# Antibody substitutions against a phosphate ABC transporter substrate-binding protein

The target is a phosphate ABC transporter substrate-binding protein from Alteromonadaceae: MFLIALVGVGVSVQAQESTPSNPDSLVVVVSTKNAIDTLDKKQLIDIFMGRFKSFPNGDFVTPIDYFAGSPQRKEFYELLVGKSERKINAYWSRLLFSGRATPPEKASSVPDIIQMMREDVNVLAYINASKVTKEMKIVYRFE

The starting antibody Fv, numbered sequentially along each chain, is: VH: EVQLVESGGGLVKPGGSLKLSCTASGFIFKNYNMSWVRQTPEKRLEWVAFIISEGNMKYYPDTVKGRFTISRDNAENTLYLQMSSLKSEDTAIYYCARVKNRILSYWGLGTTLTVSS VL: DIQMTQSPSSLSASLGGRVTITCKASQDINKDLAWYQHKPGKGPRLLIHYANQLSPGIPSRFSGSGSGRDYSFSISNLEPEDVATYYCLQNYLGYSFGAGTKLELK

All structures and binding outcomes here are computed, not measured.

## Around target E105 and K106

Problem: The first candidate changes heavy S to M at position 53, heavy E to W at 54 and light L to Q at 93. S53 grazes target F67 and K106, E54 contacts both and hydrogen-bonds to A68's backbone, and L93 rests on target G99 and R100. Gain, loss or no change?

Solution: A large predicted loss. No reliable complex emerges, so any crowding by the bulkier heavy side chains is conjecture.

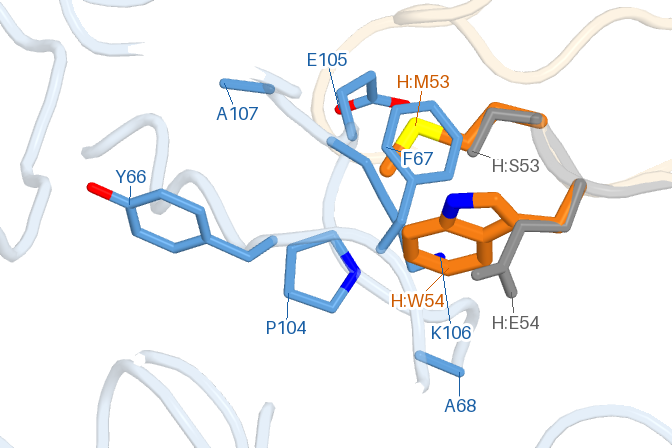
Heavy S to M at 53 and E to W at 54, overlaid on the earlier pose near target F67 and K106, with old side chains gray, new ones orange and target residues blue. The close-ups each come from a single predicted structure, whose polar contacts are dashed; the text follows the consensus of the predictions, so the two can differ.

Problem: This candidate has heavy N to S at 33, heavy K to R at 100 and light Y to N at 92. N33 hydrogen-bonds to target P103 and E105, K100 touches target T62 and pairs with D120, and Y92 skims target G99 and R100. Do these substitutions damage the interface?

Solution: No, predicted binding benefits, and all three enter the baseline. S33 keeps the E105 bond. Heavy R100 keeps the salt bridge and adds a hydrogen bond to T62, while heavy R98 now pairs with target E119. This richer polar network may explain the gain.

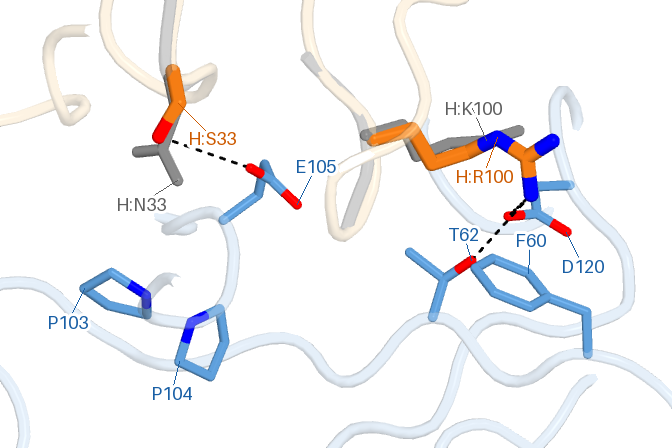
Heavy N to S at 33 and K to R at 100, with target T62, E105 and D120.

Problem: Heavy Y32 lies against target E105 and M116, and light D32 forms a salt bridge with target K53. What's the verdict on heavy Y to F and light D to E, both at position 32?

Solution: Unfavourable, with much weaker predicted binding. F32 only brushes E105, E32 loses the bridge, and heavy R98 releases target E119. Even conservative substitutions seem able to misalign charge pairs.

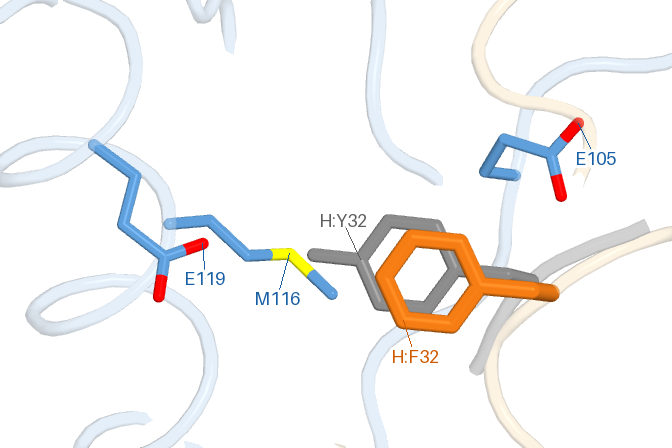
Heavy Y to F at 32, with target E105, M116 and E119.

Problem: Heavy S33 bonds to target E105, Y59 covers target L96, F97 and G99, and R100 holds target T62 and D120. With S to Y at 33, Y to I at 59 and R to Q at 100, is the binder better, worse or equivalent?

Solution: Worse, by prediction. Y33 makes new hydrogen bonds and I59 retains L96 and F97, but neutral Q100 gives up the D120 salt bridge, a plausible cost.

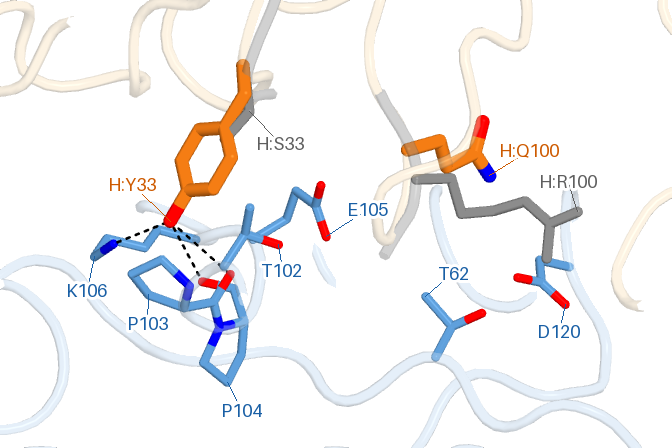
Heavy S to Y at 33 and R to Q at 100, with target P103, E105 and D120.

## Around target F60 and T62

Problem: Heavy R100 grips target T62 and D120, light Q53 hydrogen-bonds to the target backbone at G58 and F60, and light N92 makes only glancing contact. Do heavy R to L at 100, light Q to N at 53 and light N to Y at 92 improve or spoil binding?

Solution: They are predicted to spoil it badly. L100 touches T62 and E105 but cannot pair with D120, and the shorter N53 apparently cannot reach its backbone partners.

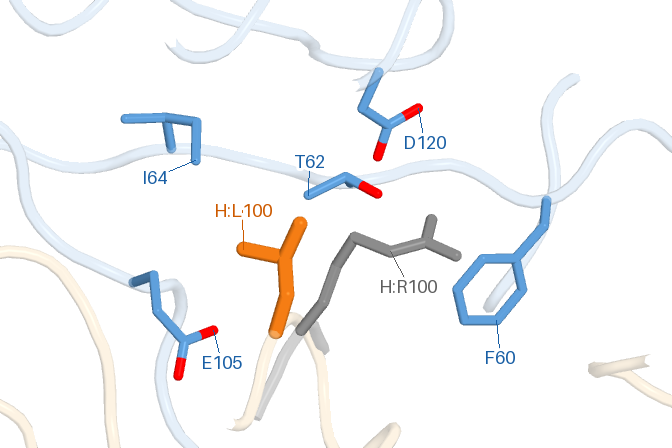
Heavy R to L at 100, with target T62, E105 and D120.

Problem: Heavy R102 lies on target A101 and T102, near the like-charged K53. Light Y50 touches target S54 and F60, and light Q53 bonds to G58 and F60. Do heavy R to L at 102, light Y to F at 50 and light Q to T at 53 tighten or loosen the modelled complex?

Solution: They loosen it greatly, leaving no dependable pose. Losing Q53's hydrogen bonds could outweigh any relief of charge repulsion.

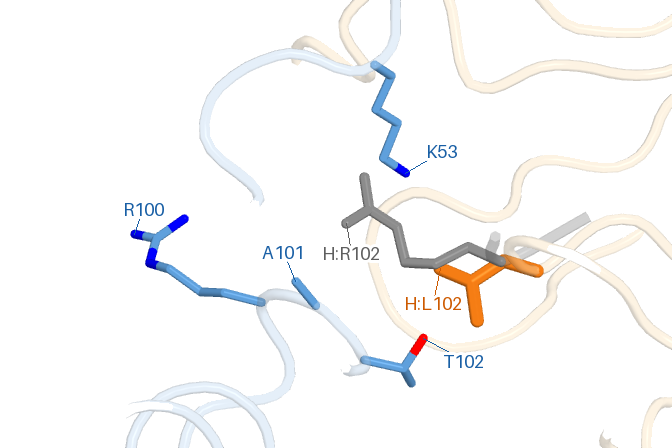
Heavy R to L at 102, with target K53, A101 and T102.

Problem: Heavy I103 sits against target F60, and light G94 shares a backbone hydrogen bond with target G99. Gain, loss or no change from heavy I to R at 103 plus light G to L at 94?

Solution: A large predicted loss, with no trustworthy complex. Arginine may suit the hydrophobic F60 contact poorly, or leucine may crowd the G99 loop.

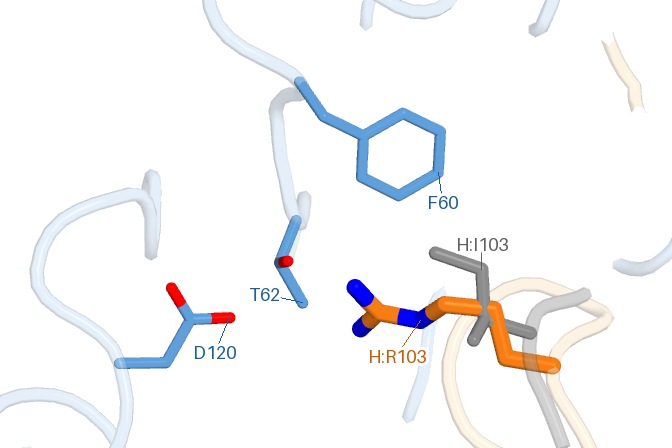
Heavy I to R at 103, with target F60, T62 and D120.

Problem: Heavy Y59 covers target L96, F97 and G99; heavy N101 touches target F60 and bonds to V61 and E105; light L93 meets target G99 and R100. Do heavy Y to F at 59, heavy N to G at 101 and light L to Q at 93 harm the interface?

Solution: Yes, predicted binding suffers severely, and the pose becomes uncertain. Glycine removes the side chain anchoring CDR-H3 to V61, one possible cause.

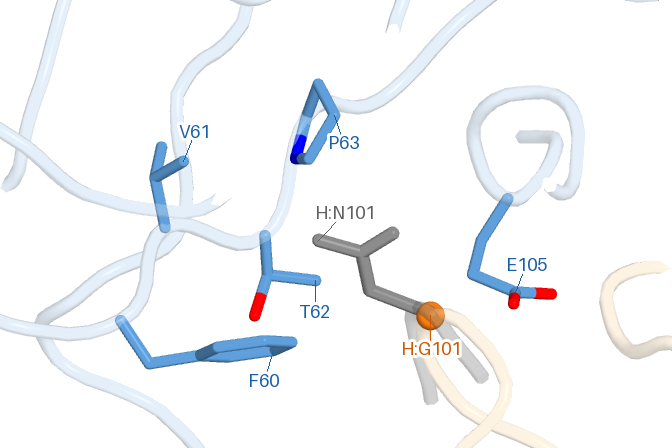
Heavy N to G at 101, with target F60, V61 and E105.

## The helix carrying target L96

Problem: Heavy M57 rests on target S93 and L96, and heavy Y59 on L96, F97 and G99. What's the verdict on M to Y at 57 with Y to V at 59?

Solution: Strongly unfavourable in the model. Y57 bonds to L96's backbone, but V59 has no lasting contact, and heavy F50 and I52 leave target L96 and P103. The hydrophobic patch appears disrupted.

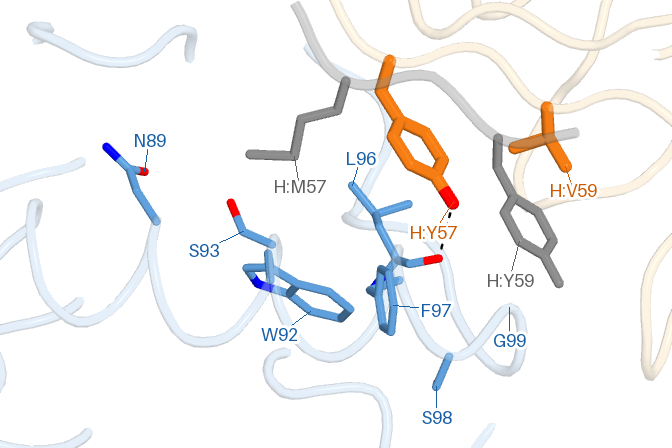
Heavy M to Y at 57 and Y to V at 59, with target S93, L96 and F97.

Problem: Heavy N56 has no consistent partner, M57 touches target S93 and L96, and R100 holds target T62 and D120. Evaluate N to D at 56, M to L at 57 and R to S at 100: better, worse or equivalent?

Solution: A worse predicted binder. D56 stays unengaged and L57 preserves the helix contacts, which points to S100 losing the salt bridge.

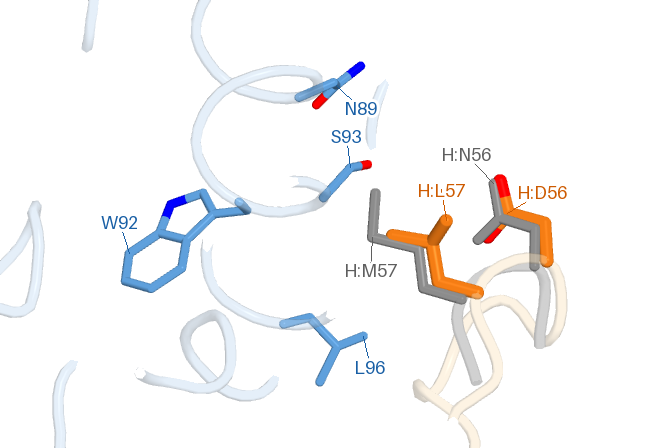
Heavy M to L at 57 and N to D at 56, with target S93 and L96.

## Across the target's 90s and 100s

Problem: Heavy E54 pairs with target K106, heavy R98 with target E119, and light G94 bonds to target G99. Do heavy E to Q at 54, heavy R to G at 98 and light G to R at 94 help or hurt?

Solution: They are expected to hurt greatly; no credible pose remains. Removing the charges behind two salt bridges is a reasonable suspect.

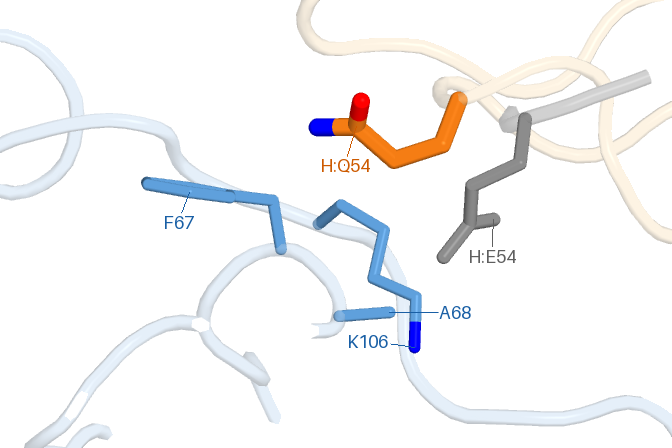
Heavy E to Q at 54, with target F67, A68 and K106.

Problem: Heavy N31 bonds to target K106 and D112 and touches M116. Light Y50 meets target S54 and F60, and light G94 bonds to G99. Do heavy N to D at 31, light Y to W at 50 and light G to P at 94 tighten or loosen the complex?

Solution: Neither appreciably in the model, so the baseline stays. P94 loses contact and D31 sits near the like-charged D112, but new bonds from D31 to target S108 and W50 to target G58 may compensate.

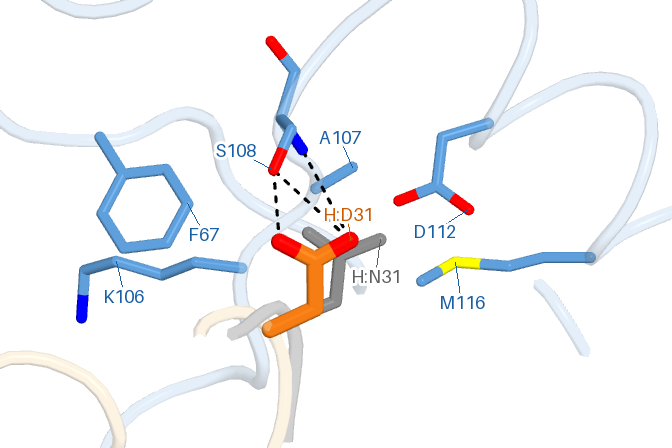
Heavy N to D at 31, with target K106, S108 and D112.

Problem: Heavy Y59 covers target L96, F97 and G99, while heavy V99 grazes target E105. Gain, loss or no change from Y to E at 59 with V to N at 99?

Solution: A predicted gain, and both join the baseline. E59 touches only L96 and N99 remains marginal, so their own contacts do not explain it. Heavy S33 adds a backbone bond to E105 and heavy S53 settles against target F67, suggesting better seating.

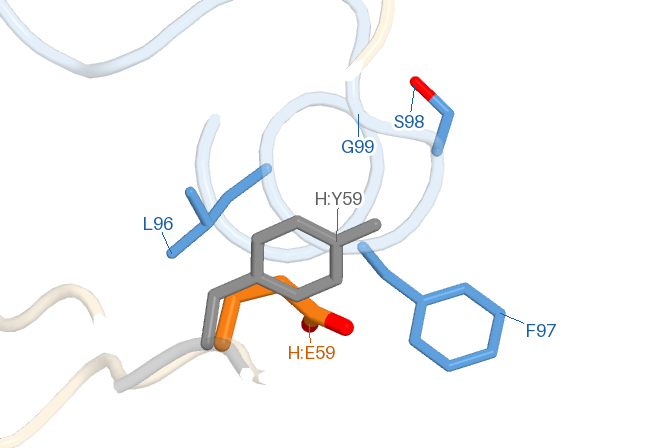
Heavy Y to E at 59, with target L96, F97 and G99.

Problem: Heavy R100 holds target T62 and D120, while heavy I103 and light Y50 both touch target F60. Do heavy R to K at 100, heavy I to L at 103 and light Y to S at 50 damage the interface?

Solution: No, predicted binding holds about level, and the baseline stays. K100 keeps the salt bridge and L103 keeps F60, although S50 nearly lets go. Charge at 100 seems more important than the T62 hydrogen bond.

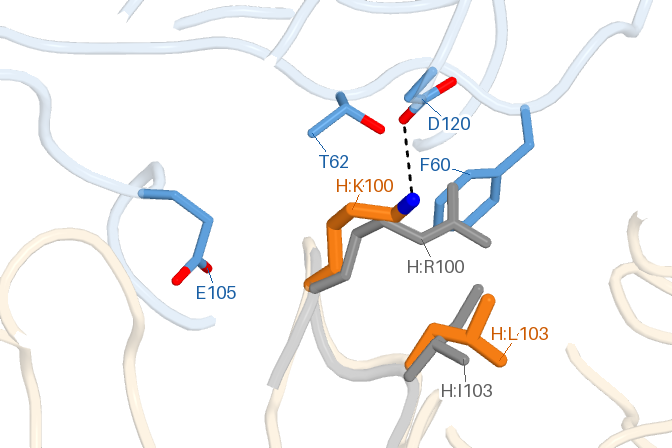
Heavy R to K at 100 and I to L at 103, with target F60, T62 and D120.

Problem: Heavy S33 bonds twice to target E105, and heavy M57 now rests on target N89 and S93. What's the verdict on S to K at 33 with M to N at 57?

Solution: Unfavourable, with far weaker predicted binding. K33 pairs with E105 and N57 shifts to L96, but heavy I52 and S53 lose their earlier contacts. A large residue at 33 may displace CDR-H2.

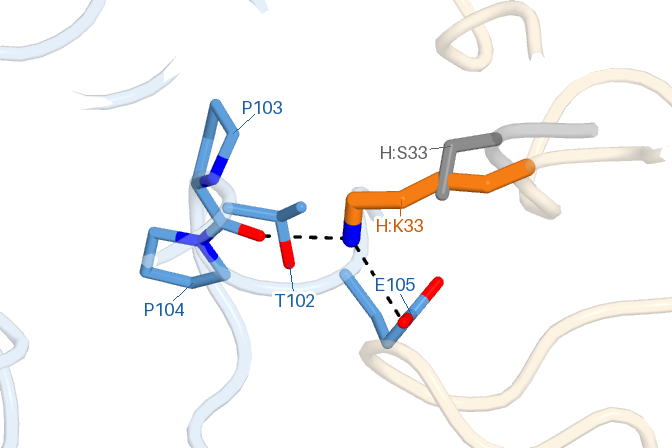
Heavy S to K at 33, with target T102, P103 and E105.

Problem: Heavy E54 touches target F67 and pairs with K106, while heavy K58 skims target L96. Do E to W at 54 and K to I at 58 make a better, worse or equivalent binder?

Solution: A much worse one, by prediction. I58 is disengaged, and W54 touches F67 and K106 without a salt bridge. Heavy N31 also loses its K106 backbone bond, so added bulk seems a poor replacement for charge.

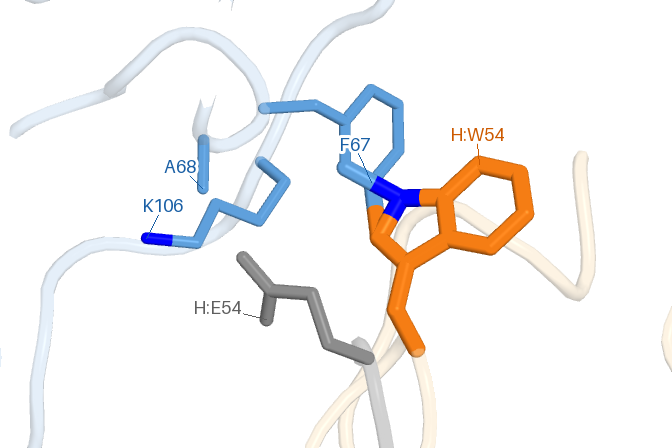
Heavy E to W at 54, with target F67, A68 and K106.

## What the target wants

The best design, predicted to bind far better than the start, carries heavy S33, E59, N99 and R100 with light N92: VH: EVQLVESGGGLVKPGGSLKLSCTASGFIFKNYSMSWVRQTPEKRLEWVAFIISEGNMKEYPDTVKGRFTISRDNAENTLYLQMSSLKSEDTAIYYCARNRNRILSYWGLGTTLTVSS VL: DIQMTQSPSSLSASLGGRVTITCKASQDINKDLAWYQHKPGKGPRLLIHYANQLSPGIPSRFSGSGSGRDYSFSISNLEPEDVATYYCLQNNLGYSFGAGTKLELK

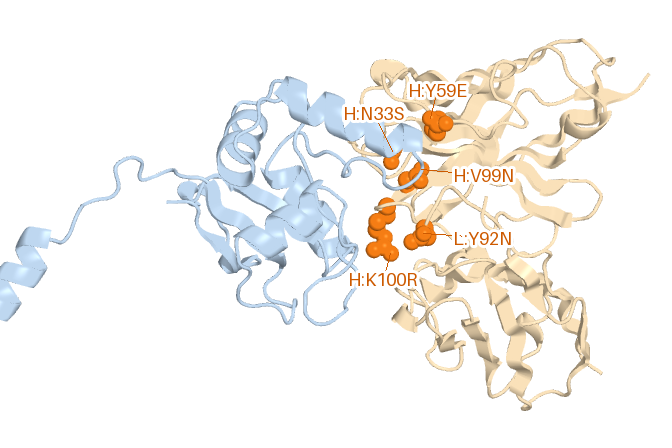
The final complex, with the target pale blue, the binder pale orange and side chains that differ from the start as orange spheres.

Because substitutions come in groups, each preference is an inference. The predictions favor matched charges: R or K at heavy 100 for target D120, heavy E54 for K106, heavy R98 for E119 and light D32 for K53. They favor a small polar residue at heavy 33 facing E105, with heavy N101 and light Q53 bonding to the target backbone around F60. Heavy 103 suits I or L against F60, and heavy Y32 and M57 are worth keeping against the target's helices.

Light 50 tolerates different sizes, and heavy 59 need not be aromatic. The predictions argue against neutral residues at heavy 54 or 100, bulk at heavy 33, shortening light Q53, and large side chains at light 94.